The target is the tail assembly chaperone of Rerduovirus.

Target sequence: MSNTYSLDQLRADLDKEFAPVVIRVDGEDLVLRNVLRCGETERNAVLDLLAEFESDEDSAEDAEAVKRSLEVIREVLTVIVKDGKGKKLVDALDGDAALTMSVFSKWQAEAQVGEA

Starting minibinder sequence: ELFKPEYEYKEEEIDTEETLKIILTVKGKGFVVIGSVTINKKTGTAKFSVDEEVYDPSVKLEVFSVIAYVRLRLVYFYLLYMKAN

A model of the two together, with the target as the first chain:
């Protein structure tokens, strides 16, 4: 036995440890990556989106605050979906506020994955 | 740069050798939203929790907006931690 590893085997191991959230749309499985499985470019893009949300938020009206928050959530989802498939997910959500929040909350709640 | 200046905000940080936990509480008239992110310093993973108590059902849209804010804010805290560490 040697200390030689295949990248595919190591990727498979990480898929088990940092399990993504999977949303099926039209028979296709869309993979929402754990933050640690995103590249630095994607993580920085999400950070920039969230920083801009913080600085631009107008708290005057509830309906507008919901609209602003959902726009940011959709952009974050677009970045984290594997293989550039974020647009397909966002299109399928079709502006449904509750559904959009539900998907985001599942991604957020399941970012910590660990079976020892 | 508060989301809505009329709300009461509390941000708590519990920093230990093994974890960093940030708790964000947002209180408005008729509701409370409490969110947290617990970051494992050795693995860089995070666990998120967001809960709400609604005492006045007429504020559901308002509560939805606060939950969205808290969820986004917590992801922001986590990504800031990852960038710094």
């Amino acid at each position: 036995m040697s200390n030689t590893y295949s990248l595919d085997q190591l990727r498979a191991d990480l898929d088990k440890e940092f399990a993504p959230v999977v949303i099926r749309v039209d028979g296709e499985d869309l993979v929402l990556r754990n933050v640690l499985r995103c590249g630095e470019t994607e993580r920085n893009a999400v950070l920039d989106l969230l920083a801009e949300f913080e600085s631009d938020e107008d708290s005057a009206e509830d309906a507008e605050a919901v609209k602003r928050s959902l726009e940011v959530i959709r952009e974050v989802l677009t970045v984290i979906v594997k293989d550039g498939k974020g647009k397909k997910l966002v299109d399928a959500l079709d502006g449904d506020a509750a559904l959009t929040m539900s998907v985001f909350s599942k991604w957020q709640a399941e970012a910590q994955v660990g079976e020892a | 740069e508060l989301f809505k200046p009329e709300y009461e905000y509390k941000e708590e940080e519990i920093d230990t050798e093994e974890t960093l936990k940030i708790i964000l509480t947002v209180k408005g008239k008729g509701f409370v939203v409490i969110g947290s992110v617990t970051i494992n310093k050795k693995t860089g993973t995070a666990k998120f929790s967001v809960d709400e108590e609604v005492y006045d059902p007429s504020v559901k849209l308002e509560v939805f907006s606060v939950i969205a804010y808290v969820r986004l804010r917590l992801v922001y805290f986590y990504l800031l931690y990852m960038k710094a560490n």

All structures and binding effects here come from computation rather than measurement.

## Mutant 1: Leu74Asp

Leu74, on the binder's helix, only grazes target Gln108. With aspartate there, the mutant is expected to be a much weaker binder than the starting design, and it cannot be placed reliably on the target. So little contact hardly explains this; aspartate may destabilize the helix or its packing within the binder.

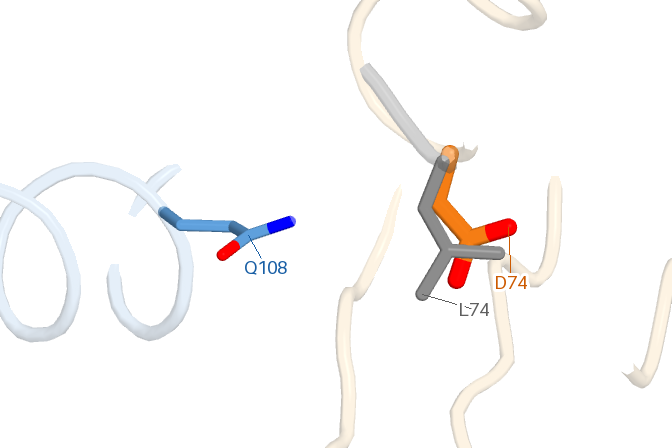
Leu74Asp overlaid on the earlier pose near target Gln108, with the old side chain gray, the new one orange and target residues blue. Only one of the repeated predictions is pictured each time, with dashes for its possible hydrogen bonds; the description keeps to bonds found in a majority of the models.

## Mutant 2: Ala68Tyr

Ala68 of the helix sits just within reach of target Ser69, Ile73 and Met101. Tyrosine makes a poorer predicted binder than the start. The ring meets all three and hydrogen-bonds to the target's Ala97 backbone, but binder Leu61 and Tyr69 lose target Val66 and Phe53, respectively. The extra bulk probably shifts the helix.

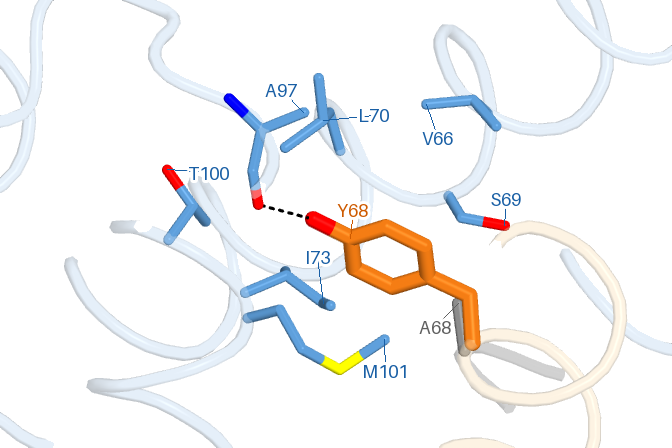
Ala68Tyr among target Ser69, Ile73, Ala97 and Met101.

## Mutant 3: Tyr76Asp

Further along the helix, Tyr76 lies against target Leu47, Leu50 and Ala51. Changing it to aspartate gives a far poorer predicted binder than the start. No dependable complex emerges, plausibly because a short, charged side chain cannot cover this nonpolar patch.

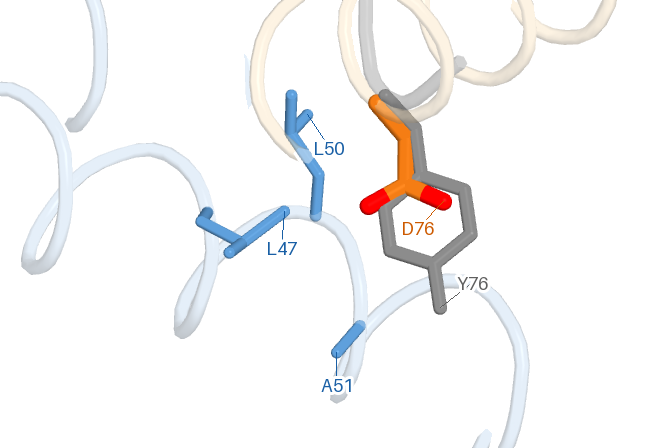
Tyr76Asp overlaid on the earlier pose, with target Leu47, Leu50 and Ala51.

## Mutant 4: Arg71Thr

Binder Arg71 rests on target Phe104, Ser105 and Gln108, and hydrogen-bonds to that glutamine. The threonine mutant is expected to be a weaker binder than the start. It touches target Met101, Phe104 and Gln108 but gives up Ser105 and the hydrogen bonds, a likely source of the penalty.

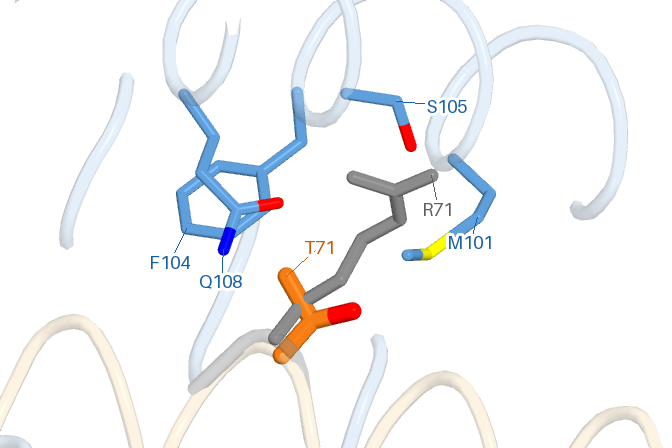
Arg71Thr facing target Met101, Phe104, Ser105 and Gln108.

## Mutant 5: Tyr78Ile

Isoleucine replaces Tyr78, which contacts target Val35 from late in the helix. The result is a poorer predicted binder than the start. Ile78 has no lasting partner on the target, apparently lacking the ring's reach, and a new contact between binder Leu79 and target Arg43 does not compensate.

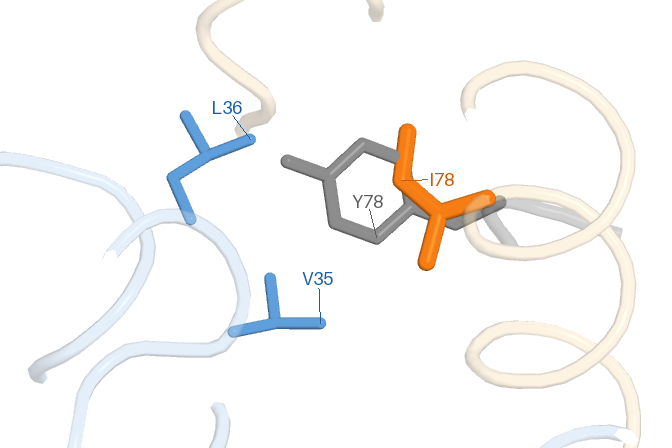
Tyr78Ile near target Val35 and Leu36.

## Mutant 6: Met82Asp

Near the binder's C-terminus, Met82 leans on target Leu36. With aspartate, the design is expected to be a far weaker binder than the start. Its position on the target becomes uncertain; burying a carboxylate against leucine would presumably strip away water with little in return.

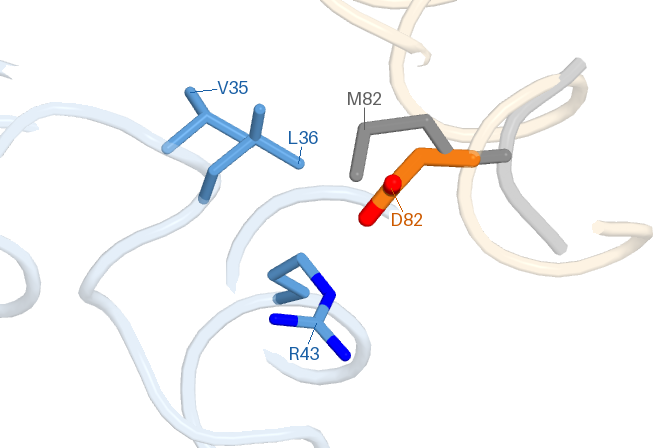
Met82Asp overlaid on the earlier pose, with target Val35, Leu36 and Arg43.

## Mutant 7: Leu61Trp

Early in the helix, Leu61 touches target Asp62, Ala63 and Val66. Tryptophan leaves predicted binding about the same, so the start remains the best design so far. The indole keeps only target Val66, suggesting that the other two contacts matter little.

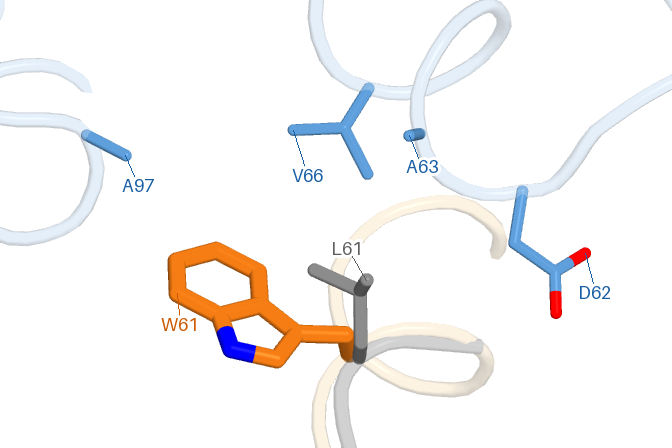
Leu61Trp beside target Asp62, Ala63 and Val66.

## Mutant 8: Met82Leu

Binder Met82, the neighbor of target Leu36, now becomes leucine. This is a better predicted binder than the start, and the mutation is carried forward. Leu82 has the same partner, so the contacts alone do not explain the gain. Leucine may offer a similarly nonpolar surface with less flexibility to lose on binding.

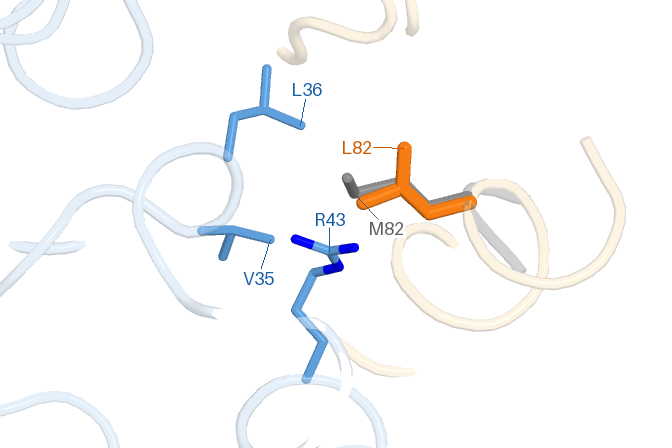
Met82Leu with target Val35, Leu36 and Arg43.

## Mutant 9: Ala68Tyr

With Leu82 in place, tyrosine again replaces binder Ala68, which brushes target Ser69, Ile73 and Met101. The mutant is expected to be a much weaker binder than the best design so far. Tyr68 presses on those residues and target Leu70, and hydrogen-bonds to the target's Ala97 backbone. Meanwhile binder Leu61 loses target Val66 and binder Phe64 loses target Leu70, which suggests crowding.

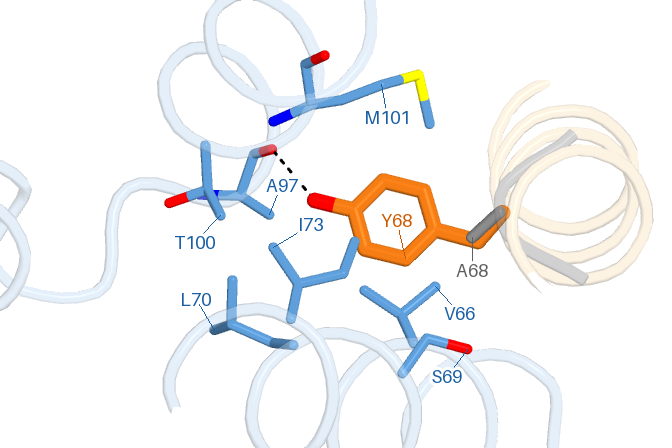
Ala68Tyr with target Val66, Ser69, Leu70, Ile73, Ala97 and Met101.

## Mutant 10: Val75Leu

In mid-helix, binder Val75 contacts target Leu50, Trp107 and Gln108. The leucine version is expected to be a stronger binder than the best design so far, and Leu75 is kept alongside Leu82. It retains target Leu50 and Trp107 and trades Gln108 for Phe104. The longer side chain probably fills this hydrophobic site better, and leucine also suits helices more than valine does.

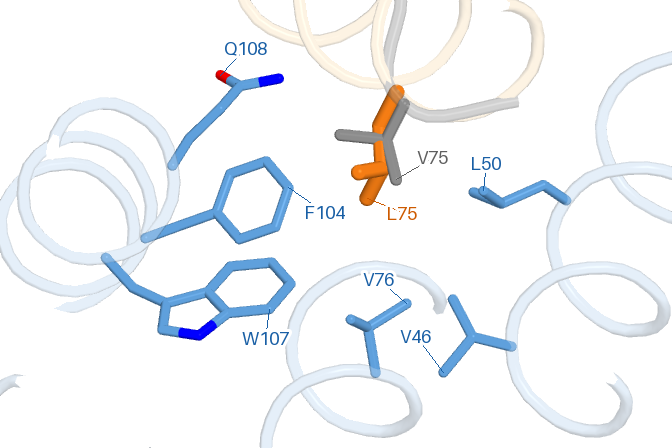
Val75Leu among target Leu50, Phe104, Trp107 and Gln108.

## Mutant 11: Arg71His

Histidine replaces binder Arg71, which lies on target Phe104 and Ser105 and hydrogen-bonds to Gln108. Predicted binding is on a par with the best design so far, and arginine stays. His71 preserves those interactions and adds target Met101. Set beside threonine, this suggests that packing and hydrogen bonding matter more here than a full positive charge.

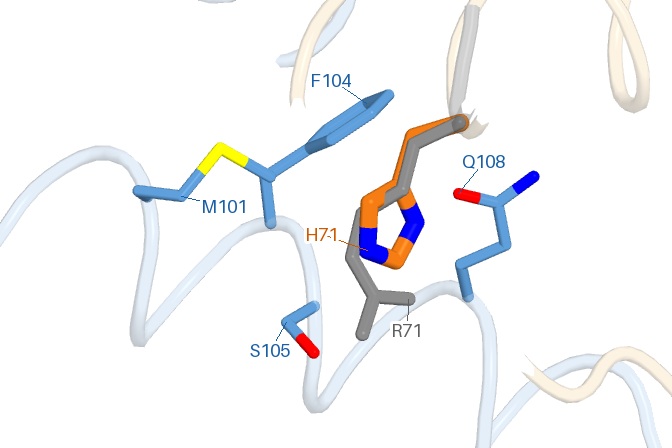
Arg71His facing target Met101, Phe104, Ser105 and Gln108.

## Mutant 12: Tyr76Val

Binder Tyr76 now spans target Leu47, Leu50, Ala51 and Glu54. Valine yields a poorer predicted binder than the best design so far. It reaches only target Leu50, although binder Leu79 picks up target Arg43. Together with the aspartate mutant, this implies that the patch needs broad coverage as well as nonpolar character.

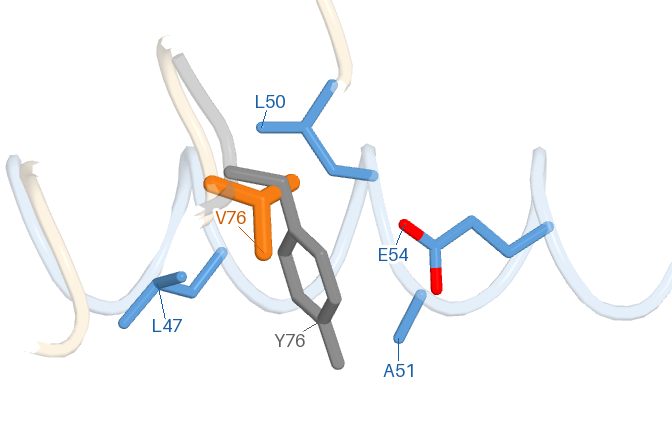
Tyr76Val opposite target Leu47, Leu50, Ala51 and Glu54.

## Mutant 13: Ala68Trp

Binder Ala68, in light contact with target Ser69, Ile73 and Met101, becomes tryptophan. Compared with the best design so far, this is expected to be a weaker binder. The indole meets target Ile73, Met101 and Phe104, but binder Tyr69 loses target Phe53, and binder Arg71 loses packing and a hydrogen bond with target Gln108. Like tyrosine, it seems to displace its neighbors.

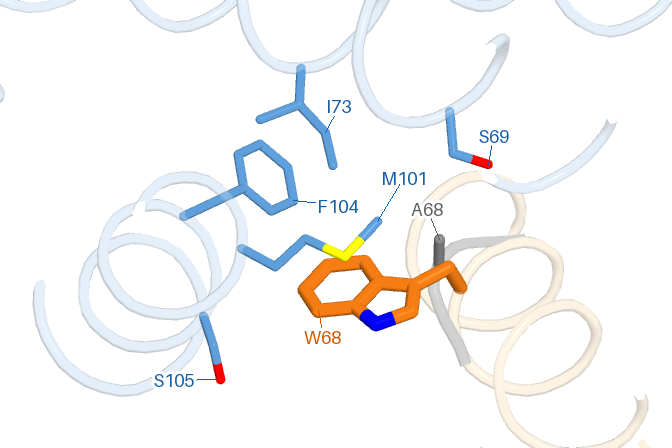
Ala68Trp among target Ser69, Ile73, Met101 and Phe104.

## Mutant 14: Phe64Arg

Phe64 of the binder's helix nestles among target Val66, Leu70, Ala97 and Met101. Arginine there makes a poorer predicted binder than the best design so far. It merely skims target Ala97 and Met101, and a backbone hydrogen bond between binder Ala46 and target Gln112 disappears. A charged group is probably ill suited to this nonpolar site.

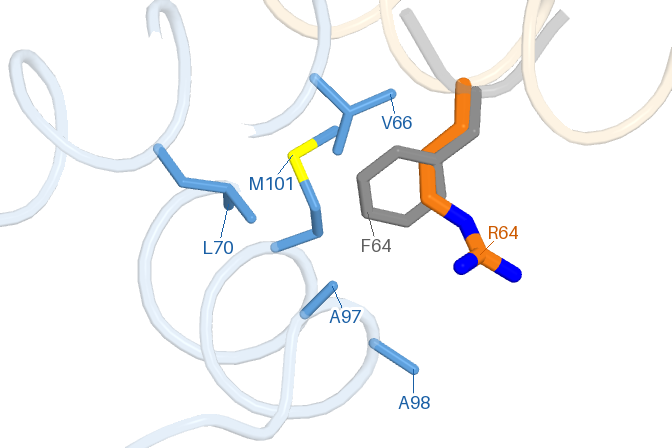
Phe64Arg near target Val66, Leu70, Ala97 and Met101.

## Mutant 15: Phe3Asn

Phe3, in the binder's N-terminal loop, touches target Ala65. The asparagine mutant is expected to bind about as well as the best design so far and is not retained. Asn3 makes no persistent contact with the target, so the ring probably contributes little.

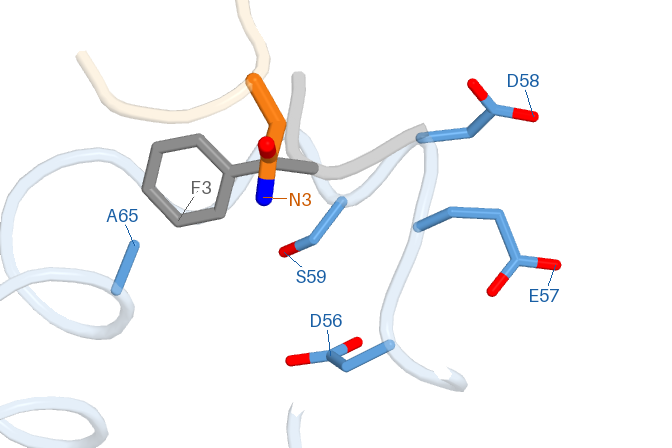
Phe3Asn near target Asp58, Ser59 and Ala65.

## Mutant 16: Tyr69Lys

On the binder's helix, Tyr69 rests against target Phe53. Lysine gives a better predicted binder, which takes over as the best design so far. Lys69 keeps that contact, forms a salt bridge with target Glu61 and hydrogen-bonds to the backbone of target Asp58 and Ala60. Binder Glu1, Leu2 and Lys4 also gain target Ser59, Phe53 and Glu61, respectively. A slimmer, flexible polar side chain may accommodate this acidic target loop better than a ring does.

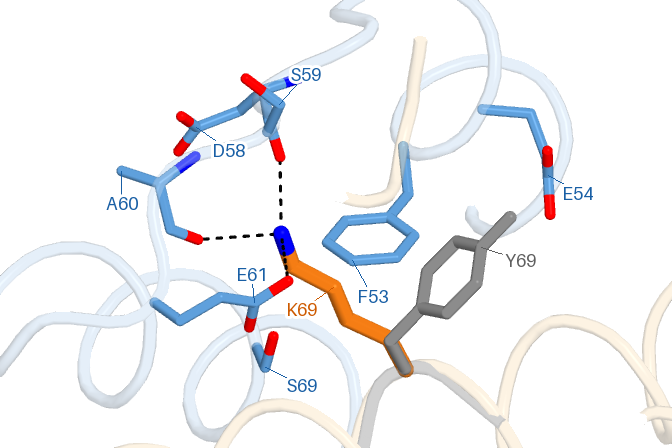
Tyr69Lys with target Phe53, Asp58, Ala60 and Glu61.

## Mutant 17: Lys69Gln

Glutamine replaces binder Lys69, which engages target Phe53, Glu61 and the nearby loop backbone. Predicted binding is essentially level with the best design so far, so lysine stays. Gln69 keeps only target Phe53. The binder's N-terminal loop lets go of target Ser59 and Glu61, while its Lys4 pairs with target Asp62. The salt bridge from position 69 thus seems dispensable, and replacing the ring may be what counts.

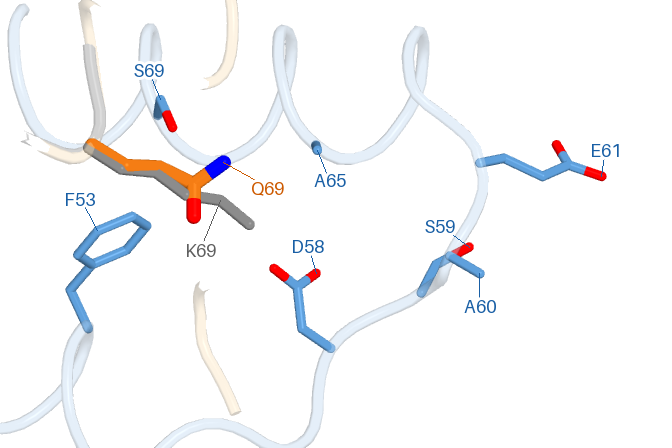
Lys69Gln with target Phe53, Ser59 and Glu61.

## What the target wants

The best design overall carries Tyr69Lys + Val75Leu + Met82Leu and is expected to be a much stronger binder than the start.

Final sequence: ELFKPEYEYKEEEIDTEETLKIILTVKGKGFVVIGSVTINKKTGTAKFSVDEEVYDPSVKLEVFSVIAKVRLRLLYFYLLYLKAN

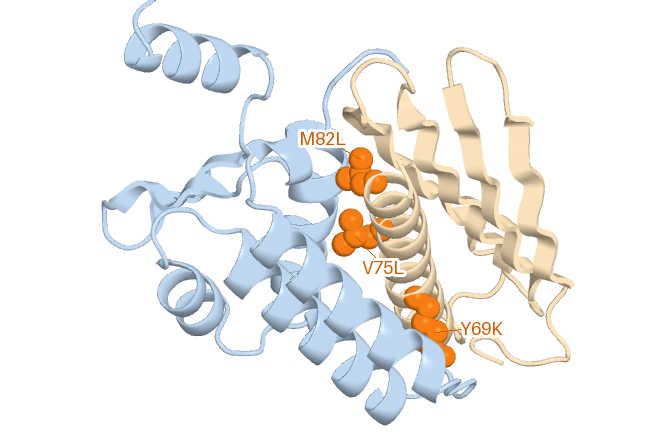
The final complex, with the target pale blue, the binder pale orange and the side chains that differ from the start as orange spheres.

The predictions favor a binder helix that lays well-fitted nonpolar side chains against the target's helices. Binder Phe64 suits the site around target Val66 and Met101, and binder Leu75 the one formed by target Leu50, Phe104 and Trp107. Large rings are preferred at binder positions 76 and 78, covering target Leu47 and Leu50 and reaching target Val35, with leucine at 82 against target Leu36. Binder Leu72 also sits centrally, though no mutant tests it.

Among the binder's polar positions, 71 favors a side chain that can hydrogen-bond to target Gln108, as arginine and histidine do, and 69 favors lysine or glutamine over tyrosine. Positions 3 and 61 tolerate the changes tried.

The predictions disfavor bulky rings in place of binder Ala68, charge on the nonpolar contacts at 64, 76 and 82, and shorter, beta-branched replacements at 71, 76 and 78. They also strongly disfavor aspartate at 74, even though that position hardly meets the target.